# Reshaping a Nanobody Against Ribosomal Protein uS8

The target is the small ribosomal subunit protein uS8 from Candidatus Liptonbacteria, possibly a single domain of it.

Target sequence: MYYDTIIRIKNASAVGKEKVKIPFTKMDEAILNILSKFRYVKSITKKGRGIKRILDVELSYRENGQPRVSEIKFISKPQKRVYKSYSDLYSVRSGYGLGIISTPKGIMTVEDARKEKVGGEYLFQVW

Starting nanobody, the first working design: QVKLEESGGGLVQAGGSLRLSCAASGSISSIDSMGWFRQAPGKEREFVADIWLEEGFKYYADSVKGRFTIYRDNYKNTVYLQMNSLKPEDTAVYYCNAYEYDTEAEYWGQGTQVTVSS

Co-folded model of the target and the binder:
């Protein structure tokens, strides 16, 4: 589940690890590709085959050594799913953060969901 | 090189239990996961279970979920497969498997026979 993936990335970054291995899912791949595009992680490499498939994630750090992934706020939770229409989507941290939403058109940023005029399940925010 | 040594196979009646063991030796510090595959006569080798040695993530084939349990020892060099509620369909040679993601190297044991009589 993507919650565990995001927590593992935060925890690995907090202790200064270079990489973290994540079991492969299409959902995690989509999320991680967005995080890579916005430089919250440095790169993503698929390895293995079949049930052995993983996403090998290279972690990203600021010049001062601090992790690029500093805070995560989960919005939708297994006990209480949170859905938003596109008109209820707002910038994260006045544009300094990133919101991730699952829509019928795919997993995308909150900004892209607003542009595409699609709503969905609001997954989490990162900054 | 990594060497895998299986044990624990045998003959058991349907509904019974067995525990397989796989001890890894050699250059084992780079192994990321260990697990089990099985092959029945005339069939292809199929996945049974896998465990990530550092993280503890466990994965099972649908056919064994709820009946089989994979786990590792405290030193992460031996994995076990507890097989409960065994069925004749579980009859196969069970192979231990180890995998290294950085090199994509894969290692296999010699296999241990499990026979479940009705």
């Amino acid at each position: 589940m993507y919650y565990d993936t995001i927590i593992r990335i935060k925890n690995a970054s907090a202790v200064g690890k270079e990489k973290v291995k994540i079991p492969f899912t299409k959902m995690d791949e989509a999320i991680l590709n967005i995080l890579s595009k916005f430089r919250y992680v440095k790169s993503i490499t698929k390895k293995g085959r079949g049930i052995k498939r993983i996403l090998d994630v290279e972690l990203s750090y600021r010049e001062n050594g601090q992790p690029r992934v500093s805070e995560i706020k989960f919005i939708s939770k297994p006990q209480k799913r949170v859905y938003k229409s596109y008109s209820d989507l707002y910038s994260v941290r006045s544009g300094y953060g990133l919101g991730i939403i699952s829509t019928p058109k795919g997993i995308m940023t909150v900004e892209d969901a607003r542009k595409e005029k699609v709503g969905g399940e609001y997954l989490f925010q990162v900054w | 090189q990594v060497k895998l040594e299986e044990s624990g196979g045998g003959l058991v009646q349907a509904g019974g239990s067995l525990r397989l063991s796989c001890a890894a030796s050699g250059s084992i510090s780079s192994i990321d996961s260990m697990g089990w595959f099985r092959q029945a006569p005339g069939k292809e080798r199929e996945f049974v279970a896998d465990i990530w040695l550092e993280e503890g993530f466990k994965y099972y084939a649908d056919s064994v979920k709820g009946r089989f349990t994979i786990y590792r020892d405290n030193y992460k060099n031996t994995v076990y497969l507890q097989m409960n509620s065994l069925k004749p369909e579980d009859t196969a040679v069970y192979y231990c498997n180890a995998y290294e993601y950085d090199t994509e190297a894969e290692y296999w044991g010699q296999g241990t026979q499990v026979t479940v009589s009705s």

Residues are numbered sequentially along each chain. The structures and the verdicts on binding alike are computed, and no experiment has tested them.

## 1. p.Phe57Lys + p.Tyr99Asn

Step 1 made two changes to the nanobody. Phe57, in CDR2, packed against the target's Arg8 and Pro23. Tyr99, in CDR3, lay against the target's Gly48 and Lys52.

The double change is expected to be a weaker binder than the working design, which was kept. Neither new side chain could be placed with confidence, so no replacement contacts can be described. One plausible factor is charge, since Lys57 would bring a positive group toward the positive Arg8. Because the changes came together, their effects cannot be separated.

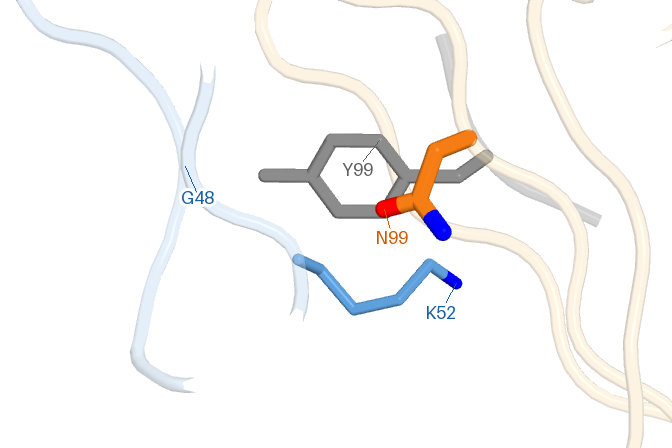
The p.Tyr99Asn change near target residues Gly48 and Lys52, with the old side chain in gray, the new one in orange and the target in blue. Here and below, any dashes link polar atoms that lie close in one sampled model; the description keeps to bonds found in a majority of the models.

## 2. p.Ser33Phe + p.Tyr99Arg

Step 2 paired a CDR1 change with one in CDR3. Ser33 made a hydrogen bond to the target's Lys52, the same residue that Tyr99 packed against, along with Gly48.

This pair is strongly disfavored by the calculation, and the working design stood. The model gave no reliable position for Phe33 or Arg99. Arg99 would have put a positive charge near the positive Lys52, which may have contributed, though the share owed to each change is unknown.

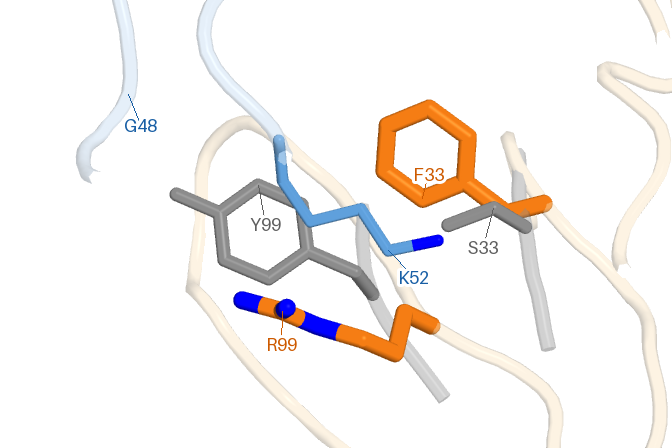
The p.Tyr99Arg and p.Ser33Phe changes, shown with target residues Gly48 and Lys52.

## 3. p.Trp52Asp

Step 3 changed one CDR2 residue. Trp52 spread its large aromatic side chain over the target's Lys21, Ile22, Pro23 and Ile54.

Replacing it with aspartate is predicted to diminish binding by a large margin, so Trp52 stayed. The new side chain had no dependable placement. A likely reason is that aspartate, small and charged, cannot replace a broad aromatic surface beside Ile22, Pro23 and Ile54.

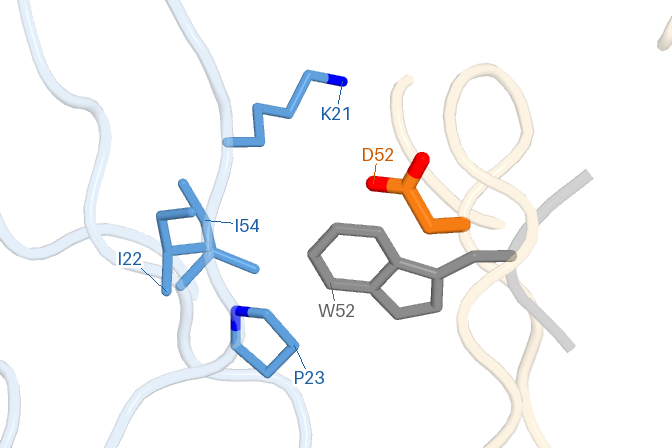
The p.Trp52Asp change beside target residues Lys21, Ile22, Pro23 and Ile54.

## 4. p.Tyr99Trp

Step 4 returned to CDR3, this time changing Tyr99 alone. In the working design it still packed on the target's Gly48 and Lys52, and tryptophan would keep an aromatic ring there while adding size.

The variant is computed to be unfavorable, by a plain rather than a large margin, and it was not carried forward. Trp99 was not confidently positioned, so the contacts do not explain the result. The extra bulk may have been hard to accommodate.

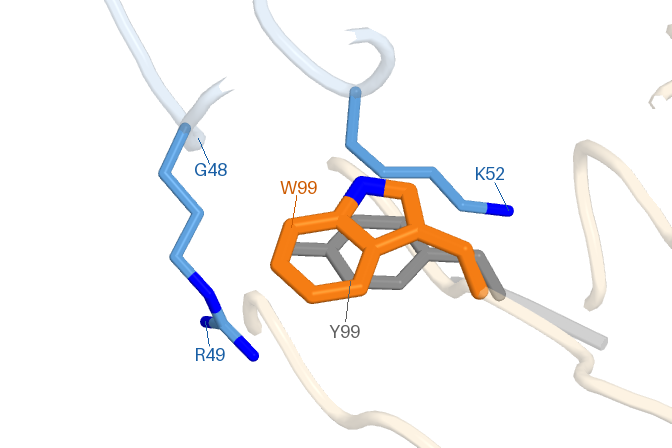
The p.Tyr99Trp change, with target residues Gly48, Arg49 and Lys52 drawn.

## 5. p.Glu55Lys

In step 5 the change fell on Glu55 in CDR2, whose negative side chain formed a salt bridge with the target's Arg8. Lysine reverses that charge.

The calculation expects a far weaker binder, and Glu55 was retained. No trustworthy contacts were modelled for Lys55. The probable cause is simple: an attraction between opposite charges was exchanged for repulsion between like ones.

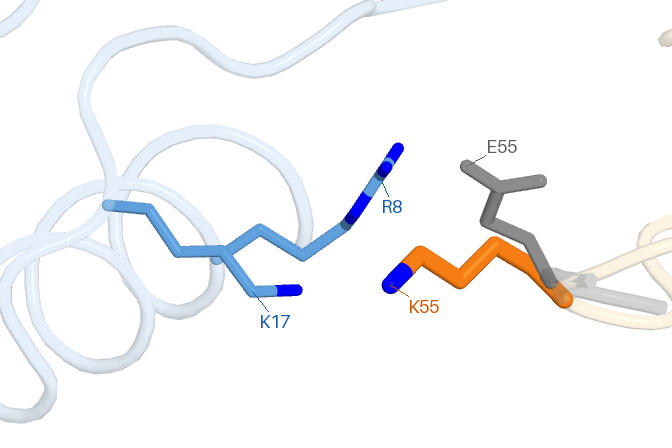
The p.Glu55Lys change near target residues Arg8 and Lys17.

## 6. p.Asp50Glu

Step 6 altered Asp50, also in CDR2, which formed a salt bridge with the target's Lys52. Glutamate carries the same negative charge on a slightly longer side chain.

Conservative as it looks, this change is predicted to weaken binding greatly, and the working design remained as it was. Glu50 could not be placed reliably. Since the charge was preserved, the added length is the likelier problem, but no modelled contact confirms this.

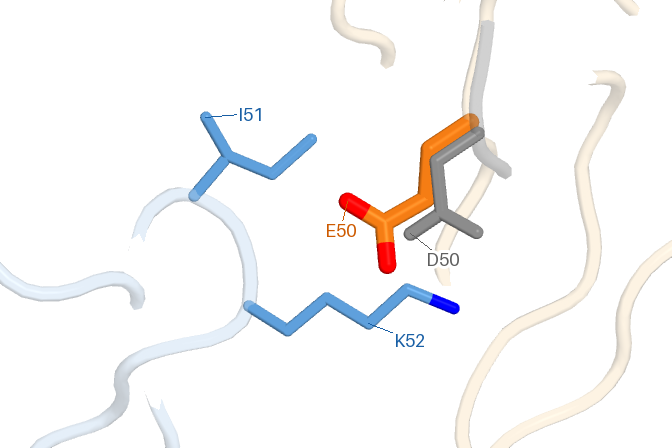
The p.Asp50Glu change, with target residues Ile51 and Lys52.

## 7. p.Ser33Ile + p.Phe57Met

Step 7 joined CDR1 and CDR2 changes. Ser33 supplied its hydrogen bond to the target's Lys52, while Phe57 packed on the target's Arg8 and Pro23.

Together the changes are computed to be highly unfavorable, and neither was kept. Both new side chains lacked a confident position. Isoleucine has no polar side-chain group with which to replace serine's hydrogen bond, which may account for part of the loss. The pair does not reveal how much came from Met57.

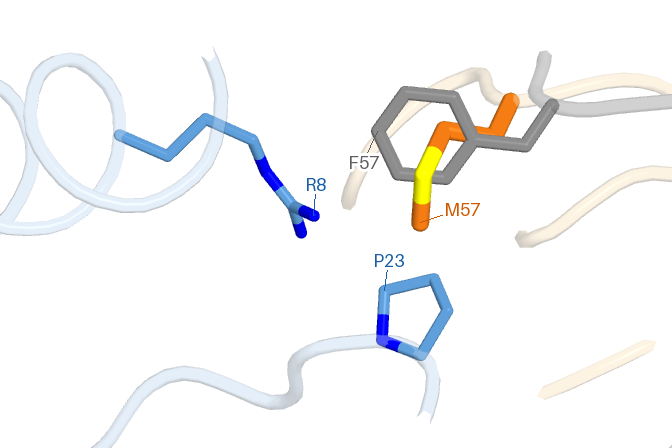
The p.Phe57Met change beside target residues Arg8 and Pro23.

## 8. p.Tyr59Arg + p.Tyr99Asp

Step 8 replaced two tyrosines. Tyr59, in CDR2, packed on the target's Pro23, and Tyr99, in CDR3, packed on the target's Gly48 and Lys52.

This combination is predicted to boost binding, and both changes entered the working design. Asp99 packed on Lys52 and formed a salt bridge with it. The side chain of Arg59 hydrogen-bonded to the backbone of the target's Ile51, although its positive charge lay close to Lys52. Nearby, the binder's Phe37 gained packing on Lys52, while Tyr101 traded its packing on Lys52 for packing on Gly48. The opposite charges of Asp99 and Lys52 offer a likely reason, but the pair was never split, so the credit remains shared.

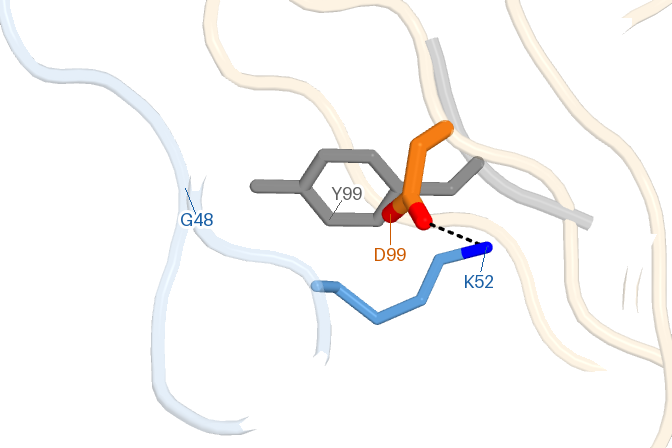
The p.Tyr99Asp change, with target residues Gly48 and Lys52.

## 9. p.Trp52Phe

Step 9 revisited CDR2 position 52. In the updated working design, Trp52 packed on the target's Lys21, Pro23 and Ile54. Phenylalanine is smaller but still aromatic.

The variant is expected to be a stronger binder, and Phe52 was carried forward. It packed on Lys21, Pro23 and Ile54, and on Ile22 as well. The binder's Glu55 now packed on the target's Val20, made a backbone hydrogen bond to Arg8, and used its side chain to reach the backbone of Lys21. Ser33 lost its hydrogen bond to Lys52. Perhaps a smaller ring fitted this surface better while preserving its aromatic character.

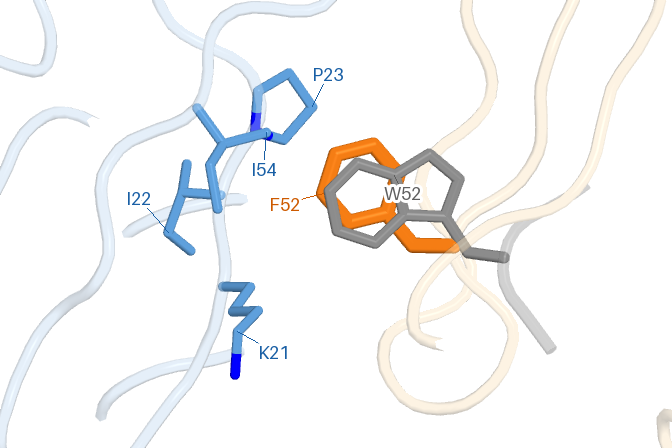
The p.Trp52Phe change against target residues Lys21, Ile22, Pro23 and Ile54.

## 10. p.Glu55Asp

Step 10 shortened the acidic side chain at CDR2 position 55. Glu55 packed on the target's Val20 and Lys21, with hydrogen bonds from its backbone to Arg8 and from its side chain to the backbone of Lys21.

Here the calculation favored the change by a large margin, and Asp55 joined the working design. It formed a salt bridge with Arg8 in place of the earlier contacts. Elsewhere on the binder, Ser33 regained its hydrogen bond to Lys52, Phe37 packed on Ile51, and Glu54 packed on Lys17. Some packing was given up: Phe52 left Ile22, and Phe57 left Thr5 and Ile22. The direct pairing of opposite charges at Arg8 is a reasonable, though partial, explanation.

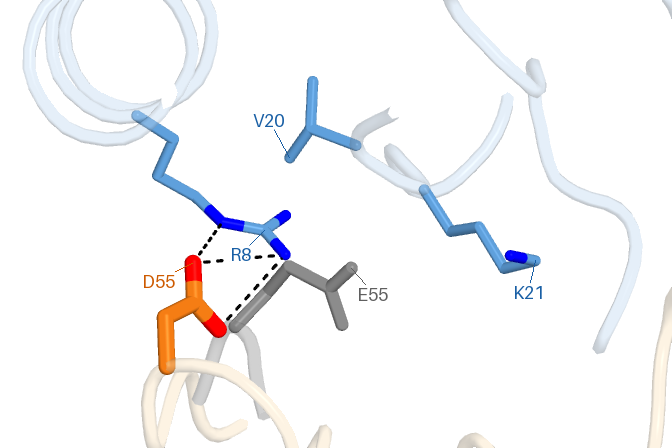
The p.Glu55Asp change near target residues Arg8, Val20 and Lys21.

## 11. p.Tyr101Trp

Step 11 tested Tyr101 in CDR3. It packed on the target's Lys21, Lys47, Gly48 and Ile54, and its side chain hydrogen-bonded to the backbone of Lys52.

Tryptophan is predicted to diminish binding severely, so Tyr101 stayed. Trp101 kept only the packing on Lys21 and Ile54. Other binder contacts also disappeared: Asp32 packing on Lys21, the salt bridge from Asp102 to Lys21, and Glu104 packing on Lys47. The larger side chain, which lacks tyrosine's hydroxyl, probably could not reproduce the same mix of packing and hydrogen bonding.

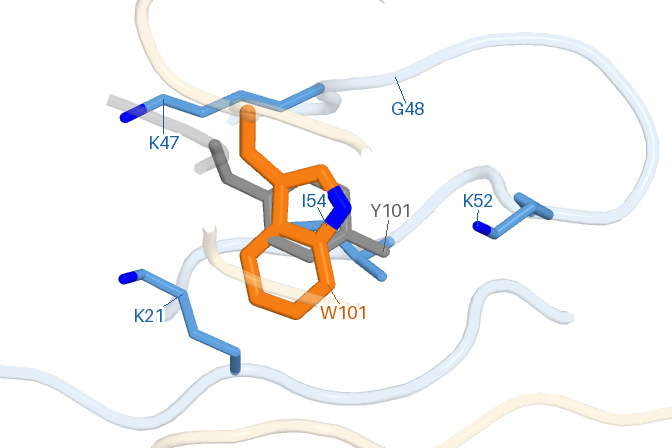
The p.Tyr101Trp change, with target residues Lys21, Lys47, Gly48, Lys52 and Ile54.

## 12. p.Glu54Val + p.Tyr101Arg

Step 12 combined changes in CDR2 and CDR3. Glu54 packed on the target's Lys17 and formed a salt bridge with it. Tyr101 still made its packing contacts with Lys21, Lys47, Gly48 and Ile54, plus the hydrogen bond to the backbone of Lys52.

The pair is heavily disfavored by the calculation and was set aside. Neither replacement had a well-defined modelled position. The changes removed a negative charge near Lys17 and added a positive one near Lys21 and Lys47, a poor electrostatic exchange that may explain the result without dividing the blame.

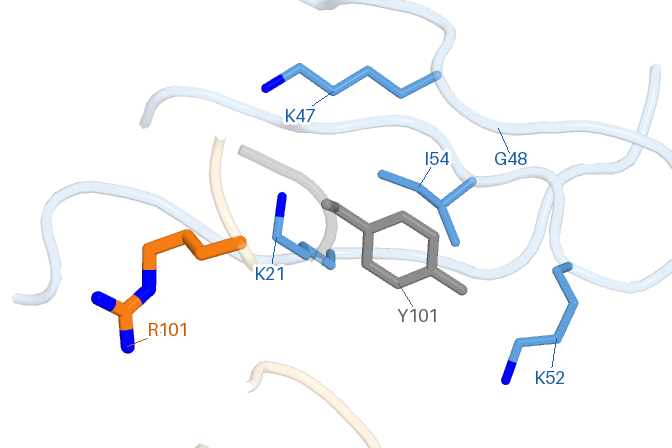
The p.Tyr101Arg change among target residues Lys21, Lys47, Gly48, Lys52 and Ile54.

## 13. p.Phe57Tyr

Step 13 changed Phe57 in CDR2 by itself. By now it packed on the target's Asp4, Arg8 and Pro23. Tyrosine keeps the ring and adds a hydroxyl.

The variant is computed to be neither more nor less favorable, to any meaningful degree, and Phe57 was retained. Tyr57 packed on the same three target residues. The shared aromatic ring probably explains the similarity, with the hydroxyl bringing no new contact.

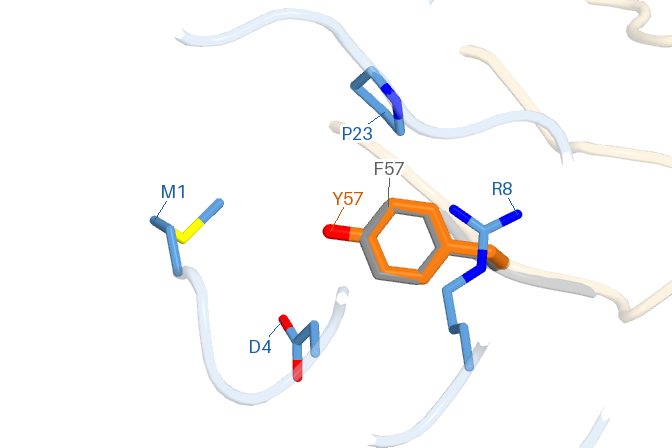
The p.Phe57Tyr change, with target residues Met1, Asp4, Arg8 and Pro23.

## 14. p.Phe52Val

Step 14 went back to position 52 in CDR2, where Phe52 packed on the target's Lys21, Pro23 and Ile54. Valine is apolar too, but smaller and without a ring.

Binding is predicted to fall sharply with this change, and the working design kept Phe52. Val52 had no confidently modelled contacts. Its small side chain probably offers too little surface to replace the aromatic ring.

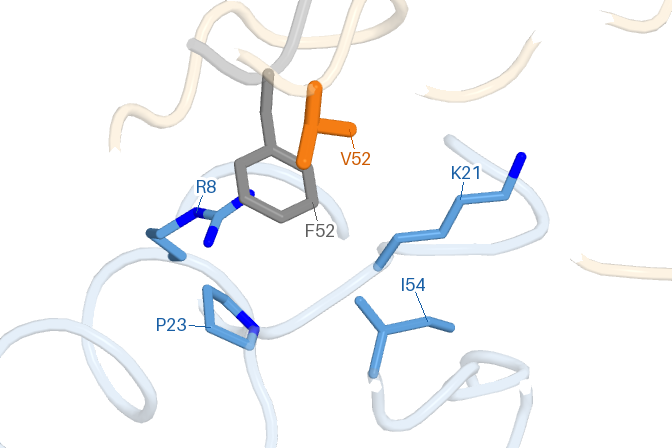
The p.Phe52Val change near target residues Arg8, Lys21, Pro23 and Ile54.

## 15. p.Tyr101Met

Step 15 put a flexible, apolar side chain at CDR3 position 101. Tyr101 packed on the target's Lys21, Lys47, Gly48 and Ile54 and hydrogen-bonded to the backbone of Lys52.

Methionine is expected to make a weaker binder, a plain loss, and was not adopted. Met101 packed only on Lys21 and Ile54. Asp99 gained packing on Lys52, but Ser33 lost its hydrogen bond there and Glu104 its packing on Lys47. Methionine cannot replace the hydrogen bond of tyrosine's hydroxyl, a likely part of the deficit.

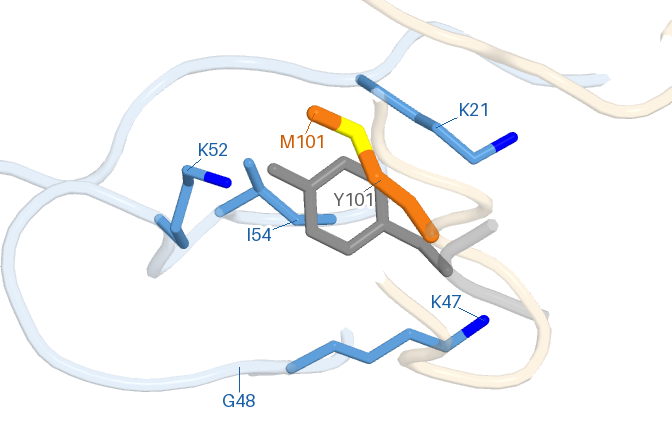
The p.Tyr101Met change, with target residues Lys21, Lys47, Gly48, Lys52 and Ile54.

## 16. p.Asp55Phe

Step 16 replaced Asp55 in CDR2, the partner of the target's Arg8 in a salt bridge, with a large, uncharged aromatic residue.

The change is computed to be very unfavorable, and Asp55 remained. Phe55 packed on Arg8 and Val20 and made a backbone hydrogen bond to Arg8. Phe52 and Phe57 both gained packing on Ile22, and Arg59 on Lys52. Against this, Ser33 lost its hydrogen bond to Lys52, Phe37 its packing on Ile51, and Glu54 its packing on Lys17. The added packing apparently did not make up for the lost charge pairing.

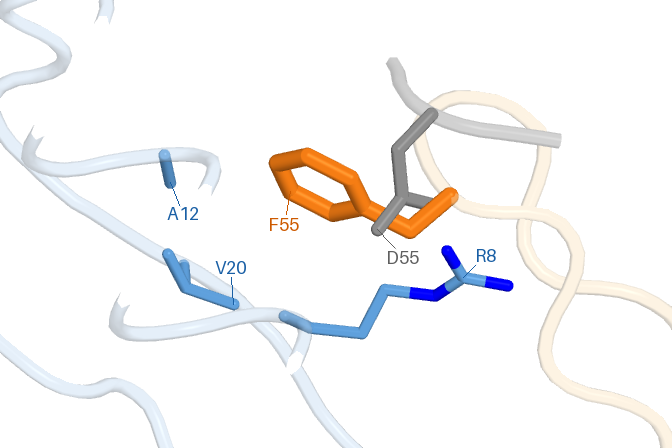
The p.Asp55Phe change near target residues Arg8, Ala12 and Val20.

## The resulting design

The best design overall was the one reached at step 10, carrying p.Trp52Phe + p.Glu55Asp + p.Tyr59Arg + p.Tyr99Asp. It is predicted to be a far stronger binder than the starting nanobody.

Final nanobody: QVKLEESGGGLVQAGGSLRLSCAASGSISSIDSMGWFRQAPGKEREFVADIFLEDGFKRYADSVKGRFTIYRDNYKNTVYLQMNSLKPEDTAVYYCNADEYDTEAEYWGQGTQVTVSS

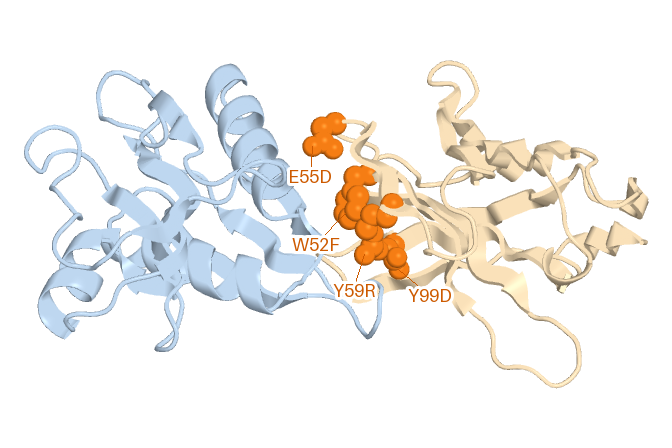
The whole final complex, with the target in pale blue, the binder in pale orange, and the side chains that differ from the start as orange spheres.

## What this target wants from a binder

The predictions favor acidic binder side chains opposite the target's positive residues. Position 55 gives the clearest case: aspartate was preferred to glutamate, while lysine and phenylalanine were strongly disfavored. At position 50, aspartate beside Lys52 was much preferred to glutamate, so length appears to matter as well as charge. Asp99 also pairs with Lys52, but its benefit was seen only together with Arg59. Glu54 pairs with Lys17, though its value was never isolated.

Aromatic side chains suit the neighboring surface. Position 52 favors phenylalanine over tryptophan, with valine and aspartate much worse in the backgrounds tested. Position 57 accepts phenylalanine or tyrosine about equally. Position 101 favors tyrosine, which combines packing with a hydrogen bond. Ser33 supplies a polar contact to Lys52, but its replacements were tested only in pairs.

The predictions advise against placing positive charge near Arg8 or the lysines without a compensating contact. Arg59 is a caution against making that absolute, since it belonged to a favorable pair. They also advise against assuming that a larger side chain, or a similar one, will serve equally well. Asp32, Asp102, Glu104 and Glu106 also contact positive target residues in the final model, but they were never varied, so their importance remains open.